Researcher: The target is a HAD family hydrolase.

Target sequence: MARSSRRALVNAQADGWTCVIVTNGRTIQQETKIRNPGLDRLVQGWVVSEAVGHKKPEPEIFQAAAAAVGLPLPGAWVIGDSPHADIAGADALGLRSVWVTDGRPWTQGSYEPTHTAPDVASAINHAIGTRP

Starting minibinder: MAPIFIDPDGLLVDLVDRARESASPRDRHRRRRRIRRAIRTFYRYHPGGGLDALAAYVRAVLRR

The predicted pose of the binder on its target:
């Protein structure tokens, strides 16, 4: 539920995690999607593939996201609903991941998420509850 | 500490999904997929909308 994701993001920040939005799309459209509903006040940064010139699952966008908040990439979590964009991207970089299932089965054969969760709040709570 | 990278669509689904009912897992998953599609449509046609407008749009779509 909406309050659960907001709380999960607040808890992650309180525990010292830096949450960064990483999204494929056009800059104006994606920034509107981030700012107008107020996600910009819940995360510490974002990158959009059009602005970076690389999209998920390409490693460059994840590298840009880490650089945008001044943090190293190793040990990062990737949370997303797309097997190809999010989970394959994380796997290729040796990063941890949580796949947000929305009730779908995992069907990829050559890579797997580190964890699965039914929604983003559960995914965030898993990441912050797992030791770095 | 290392970063957490998050896709924004899942966050938006959680922010607008008001279902607190004991709907079955299958119904809840179907509802959330409908919400995700509605969010994509909303921002294509109403790029200036805030959270309240998005939530109202999603609610209207789900009633169809």
């Amino acid at each position: 539920m909406a309050r659960s994701s907001r709380r999960a993001l607040v808890n992650a920040q309180a525990d010292g995690w830096t949450c960064v939005i990483v999204t494929n799309g056009r800059t104006i459209q994606q920034e509107t999607k981030i700012r107008n509903p107020g996600l910009d006040r819940l995360v510490q940064g974002w990158v959009v593939s059009e602005a970076v010139g690389h999209k998920k699952p390409e490693p460059e966008i994840f590298q840009a996201a880490a650089a945008a908040v001044g943090l190293p990439l190793p040990g990062a979590w990737v949370i997303g609903d797309s097997p190809h964009a999010d989970i394959a991207g994380a796997d290729a970089l040796g990063l941890r991941s949580v796949w947000v299932t929305d009730g779908r089965p995992w069907t990829q054969g050559s890579y797997e998420p580190t964890h699965t969760a039914p929604d983003v709040a559960s995914a965030i709570n898993h990441a912050i509850g797992t030791r770095p | 500490m290392a970063p957490i990278f998050i896709d924004p669509d899942g966050l938006l689904v959680d922010l607008v999904d008001r279902a607190r009912e004991s709907a079955s897992p299958r119904d809840r998953h179907r509802r959330r997929r409908r919400i995700r599609r509605a969010i994509r449509t909303f921002y294509r046609y109403h790029p200036g909308g805030g959270l309240d407008a998005l939530a109202a749009y999603v609610r209207a779509v789900l009633r169809r």

Modeller: All structures and binding outcomes here are computed predictions, not measurements.

Researcher: What does F5A/L12A/R32L/L51M do to the binder?

Modeller: F5, on the binder's strand, sits among target residues including V20, V22, F62 and V78. In the binder's helices, L12 and L51 touch target P37, and R32 forms a salt bridge with target D102. The variant ranks far worse, with no reliable placement on the target. Stripping away hydrophobic bulk is a plausible cause, though no single change is isolated.

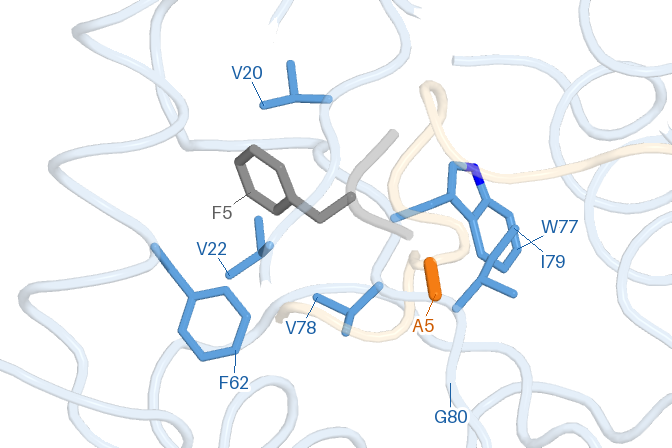
F5A is overlaid on the parent's pose near target V20, V22 and F62, with the old side chain gray, the new one orange and target residues blue. The close-ups each come from a single predicted structure, whose polar contacts are dashed; the text follows the consensus of the predictions, so the two can differ.

Researcher: And A2R alone?

Modeller: Binder A2 lies at the start of the strand, against target G75. The change is predicted to boost binding and enters the parent sequence. R2 keeps that contact, reaches target W17 and makes a backbone hydrogen bond with target T18, which may secure the strand's end.

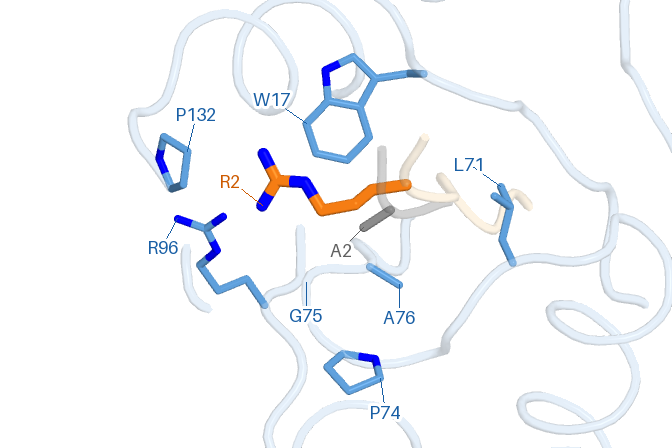
A2R is shown with target W17, G75 and A76.

Researcher: How does R2Q/F5V/L12I fare?

Modeller: Binder R2 touches target W17, F5 fills the hydrophobic pocket, and L12 rests on target K33, P37 and L39. This trial scores far below the parent sequence. Q2 retains its contacts, but I12 loses target P37, and V5 loses much of the pocket, including target V20, A65 and L73. Backbone pairing survives, suggesting that it cannot make up for lost side-chain packing.

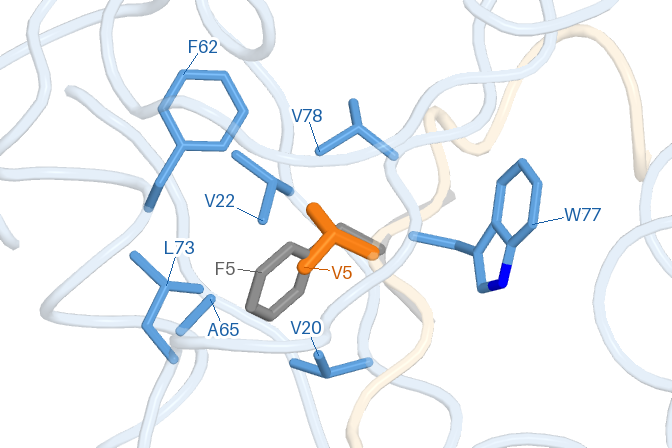
F5V appears among target V20, V22, F62 and V78.

Researcher: What about R2P/P8A/E21R/H29R?

Modeller: Binder R2 pairs with target T18, P8 touches target I21 and T23, and H29 meets target D102 and G103. Loop residue E21 has no lasting partner. The variant ranks about level, so the parent sequence stays. Proline lacks a backbone NH, and P2 loses the pairing, while A8 loses target I21. R21 gains a salt bridge with target D119 and R29 a backbone bond with target D102, so gains may offset losses.

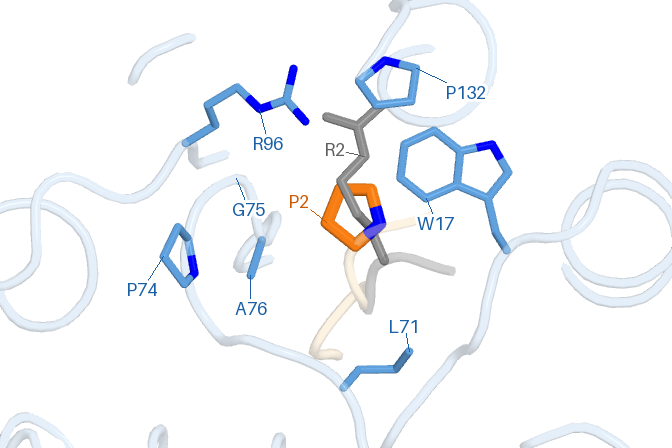
R2P is drawn beside target W17, G75 and P132.

Researcher: What happens with H29Y?

Modeller: H29, in the binder's second helix, lies against target D102 and G103. Predicted binding is essentially unchanged, and the change is not kept. The larger ring also reaches target R104, but this apparently adds little.

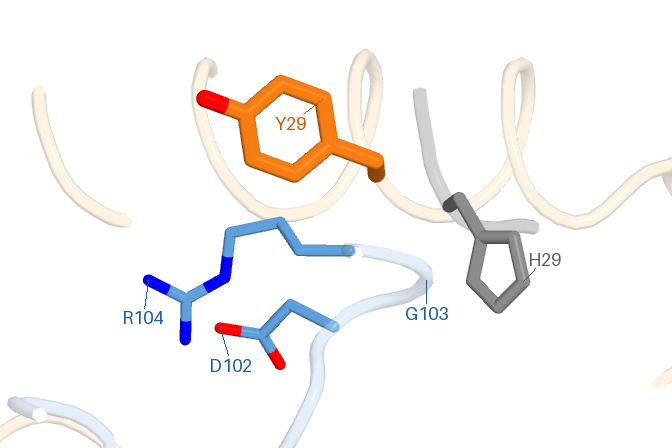
H29Y is shown beside target D102, G103 and R104.

Researcher: And P8A/G10D/H29Y/R33Q?

Modeller: In the binder's first helix, P8 touches target I21 and T23, and G10 grazes target V120. In the second, H29 touches target D102 and R33 bonds to its backbone. The combination scores above the parent sequence and replaces it. D10 packs against target G80 and D81 and bonds to the D81 backbone, Y29 gains a backbone bond with target D102, and A8 and Q33 make only faint contact. The new bonds may outweigh repulsion between binder D10 and target D81 and D86. H29Y alone is neutral, and the others' shares are unknown.

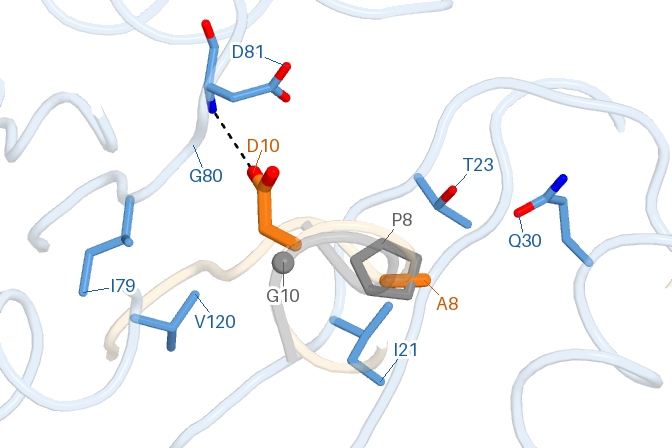
P8A and G10D appear with target I21, T23, G80 and D81.

Researcher: How does F5I/D9L/R36E compare?

Modeller: Binder F5 occupies the pocket, D9 forms a salt bridge with target K33, and R36 bridges to target D81 and D102. The changes are predicted to diminish binding. I5 covers less of the pocket, L9 has no stable contact, and E36 puts a negative charge near target D81. Poorer packing and lost charge pairing could both contribute.

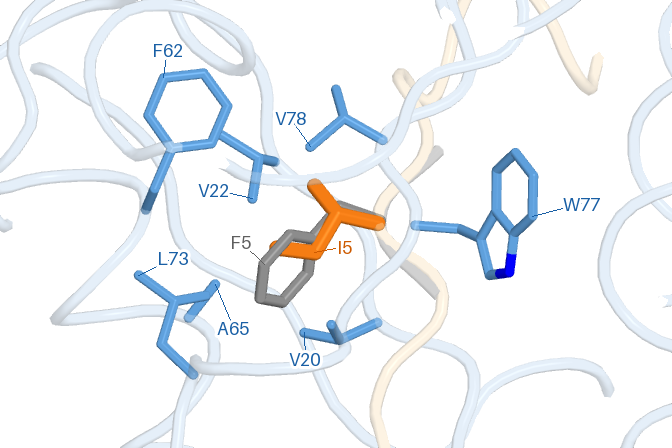
F5I is drawn among target V20, V22, F62 and L73.

Researcher: What does L51A do?

Modeller: L51, in the binder's third helix, rests on target P37. Alanine ranks worse. It still touches P37, but binder Y43 no longer does, so a bulky residue here may support the neighbouring packing.

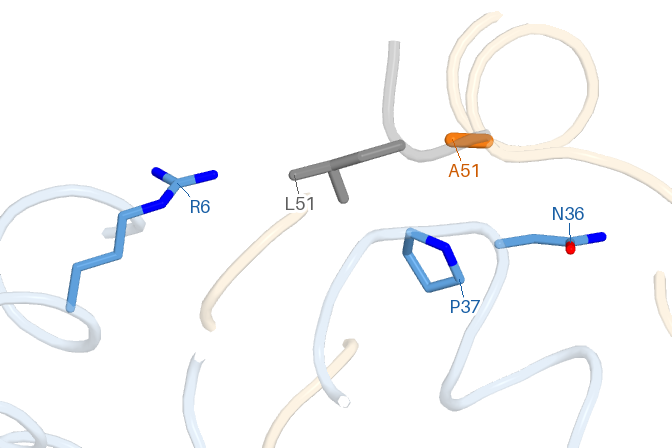
L51A is shown near target R6, N36 and P37.

Researcher: And F5Y/D9Q/R18D/G49T?

Modeller: Binder F5 reaches target F62 in the pocket and D9 pairs with target K33, while loop residues R18 and G49 brush target A2 and N36, respectively. The variant scores below the parent sequence. Y5 keeps most of the pocket but loses F62, and Q9 trades the salt bridge for a hydrogen bond. D18 and T49 offer little contact. A hydroxyl may suit this nonpolar pocket poorly, although the lost charge pair could also matter.

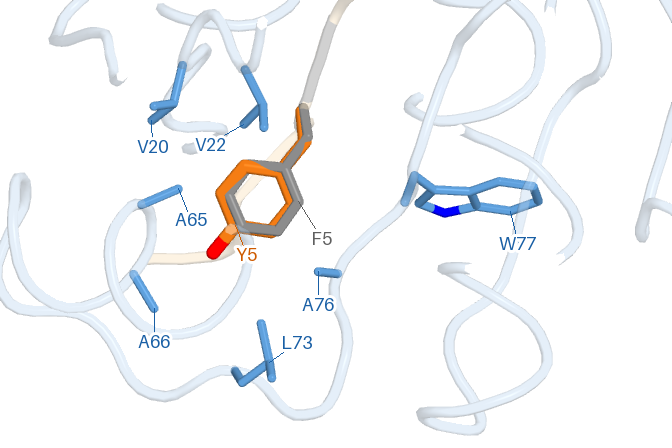
F5Y appears with target V20, V22, A65 and L73.

Researcher: What comes of I6Q/D10I/D14F?

Modeller: Binder I6, on the strand, nestles against target C19, V120 and I124. D10 bonds to target D81, and D14 to target S5 and the backbone of V120 and A121. This trial ranks far worse and yields no trustworthy bound structure. It puts a polar group in a greasy site and removes hydrogen-bonding side chains, either of which might be responsible.

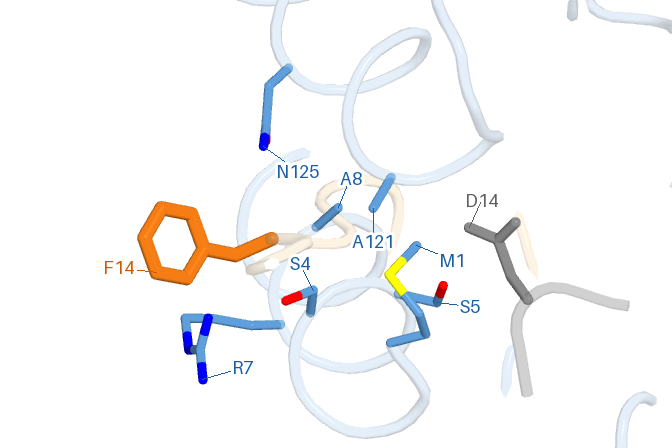
D14F is overlaid on the parent's pose near target S5, A8 and A121.

Researcher: How about R2M/I6K/L12M/L51F?

Modeller: Binder R2 touches target W17, I6 faces the hydrophobic patch around target C19, and L12 and L51 meet target P37. The set is predicted to diminish binding greatly, and the binder's position becomes uncertain. Burying a lysine's charge is a likely problem, but there are no reliable contacts to confirm it.

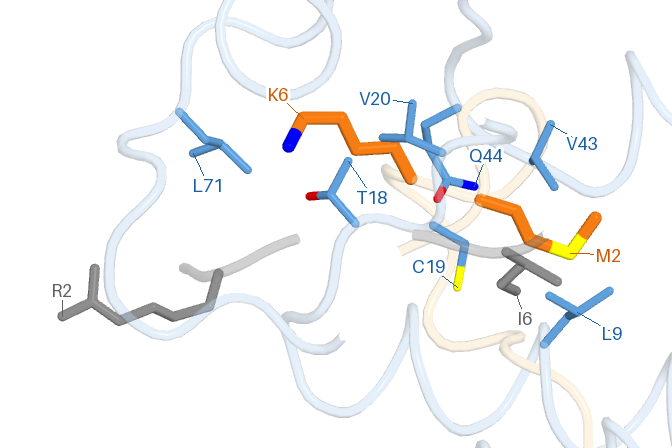
R2M and I6K are laid onto the parent's pose with target T18, C19 and V20.

Researcher: And I6Q/D17Y/Q33K?

Modeller: Binder I6 sits in that same patch, loop residue D17 touches target M1, and Q33 skims target D102. The variant scores far below the parent sequence, without a dependable docking arrangement. Every trial with a polar replacement for I6 ends this way, which points to a need for hydrophobicity, though other changes always accompany it.

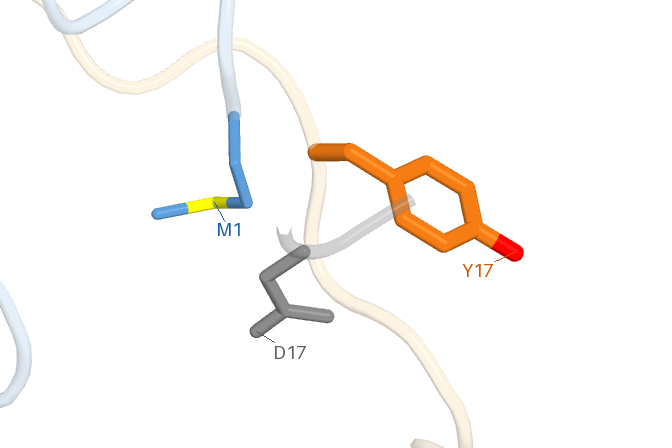
D17Y is overlaid on the parent's pose beside target M1.

Researcher: What does L51F do by itself?

Modeller: Binder L51 contacts target P37. Phenylalanine ranks about the same, so leucine stays. The ring preserves that contact. Taken with L51A, this suggests that the site needs hydrophobic bulk but gains nothing from going larger than leucine.

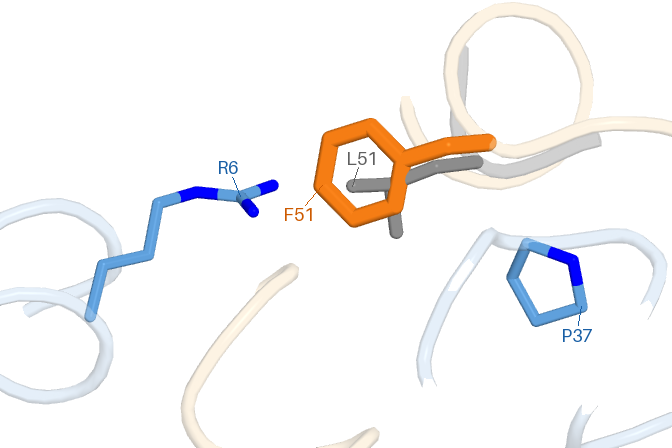
L51F is drawn with target R6 and P37.

Researcher: How does R2L/I4W/D10R turn out?

Modeller: Binder R2 touches target W17, I4 fits against target W17, C19 and I79, and D10 lies by target G80 and D81. The variant ranks far worse, and no convincing complex emerges. Tryptophan may be too large for the space beside the paired strand, but either other change could contribute.

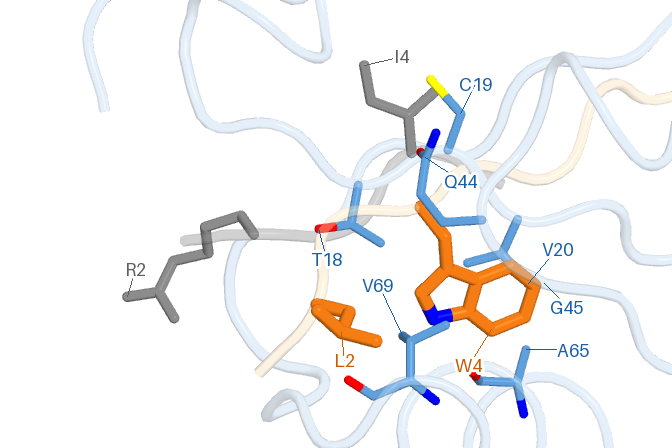
I4W and R2L are laid onto the parent's pose near target T18, C19 and V20.

Researcher: And R18E/R28L/G50N?

Modeller: These binder residues make only glancing contact: loop residue R18 with target A2, second-helix residue R28 with target D102, and loop residue G50 with target N36 and P37. Together the changes are predicted to boost binding, and all join the parent sequence. L28 settles against target D102, G103 and P118, although binder Y29 loses its packing on D102. E18 and N50 remain peripheral. The leucine's packing is a reasonable explanation, but it is not tested alone.

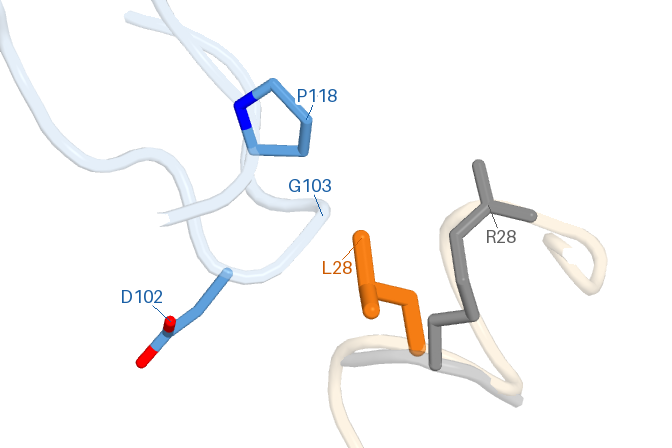
R28L appears beside target D102, G103 and P118.

Researcher: What about D10R/D17Q/Y43I/G48R?

Modeller: Binder D10 bonds to the backbone of target D81, D17 touches target M1, Y43 lies over target T32, K33 and P37, and G48 grazes target N36. This trial scores far below the parent sequence. R10 gains a salt bridge with target D102 but loses the backbone bond. Q17 loses M1, I43 loses P37, and R48 stays marginal. Binder I6, L11 and D14 also shed contacts, so the new charge pair may not compensate for a disturbed fit.

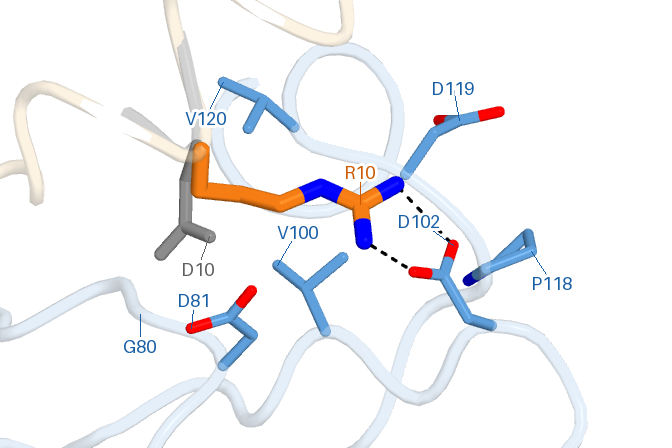
D10R is shown with target D81, V100, D102 and V120.

Researcher: Which design comes out best overall?

Modeller: The one carrying A2R/P8A/G10D/R18E/R28L/H29Y/R33Q/G50N, which ranks far better than the start and has a confidently predicted interface.

Final sequence: MRPIFIDADDLLVDLVDEARESASPRDLYRRRQRIRRAIRTFYRYHPGGNLDALAAYVRAVLRR

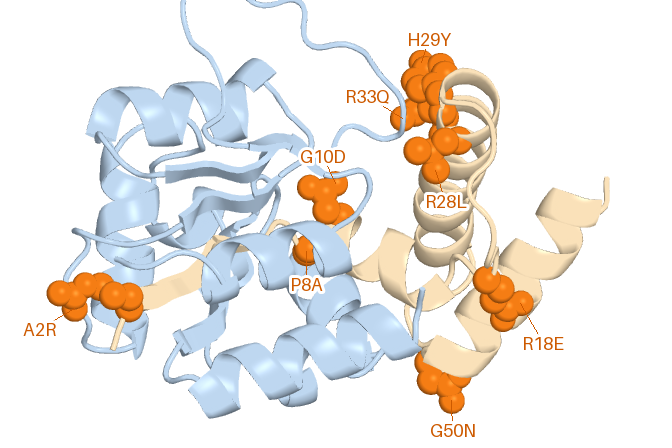
The whole final complex shows the target in pale blue, the binder in pale orange and side chains that differ from the start as orange spheres.

Researcher: What does this target want from a binder?

Modeller: The predictions favor a strand, binder positions 2 to 6, whose backbone pairs with target T18, V20 and V22 on one side and W77 and I79 on the other. Along it they favor arginine over alanine at 2, phenylalanine at 5 to fill the pocket around target F62, and the hydrophobic isoleucines at 4 and 6.

In the favored binder's helices, D9 pairs with target K33, D10 and D14 bond to the target backbone, and R32 and R36 meet the acidic patch of target D81 and D102. Binder L28 packs near target P118, while L12, Y43 and a leucine or phenylalanine at 51 cover target P37.

The predictions argue against alanine at binder position 51. They also disfavor smaller or hydroxyl-bearing residues at 5, polar ones at 6, tryptophan at 4, arginine at 10 and removal of the salt bridges, though those cautions rest on changes made in combination.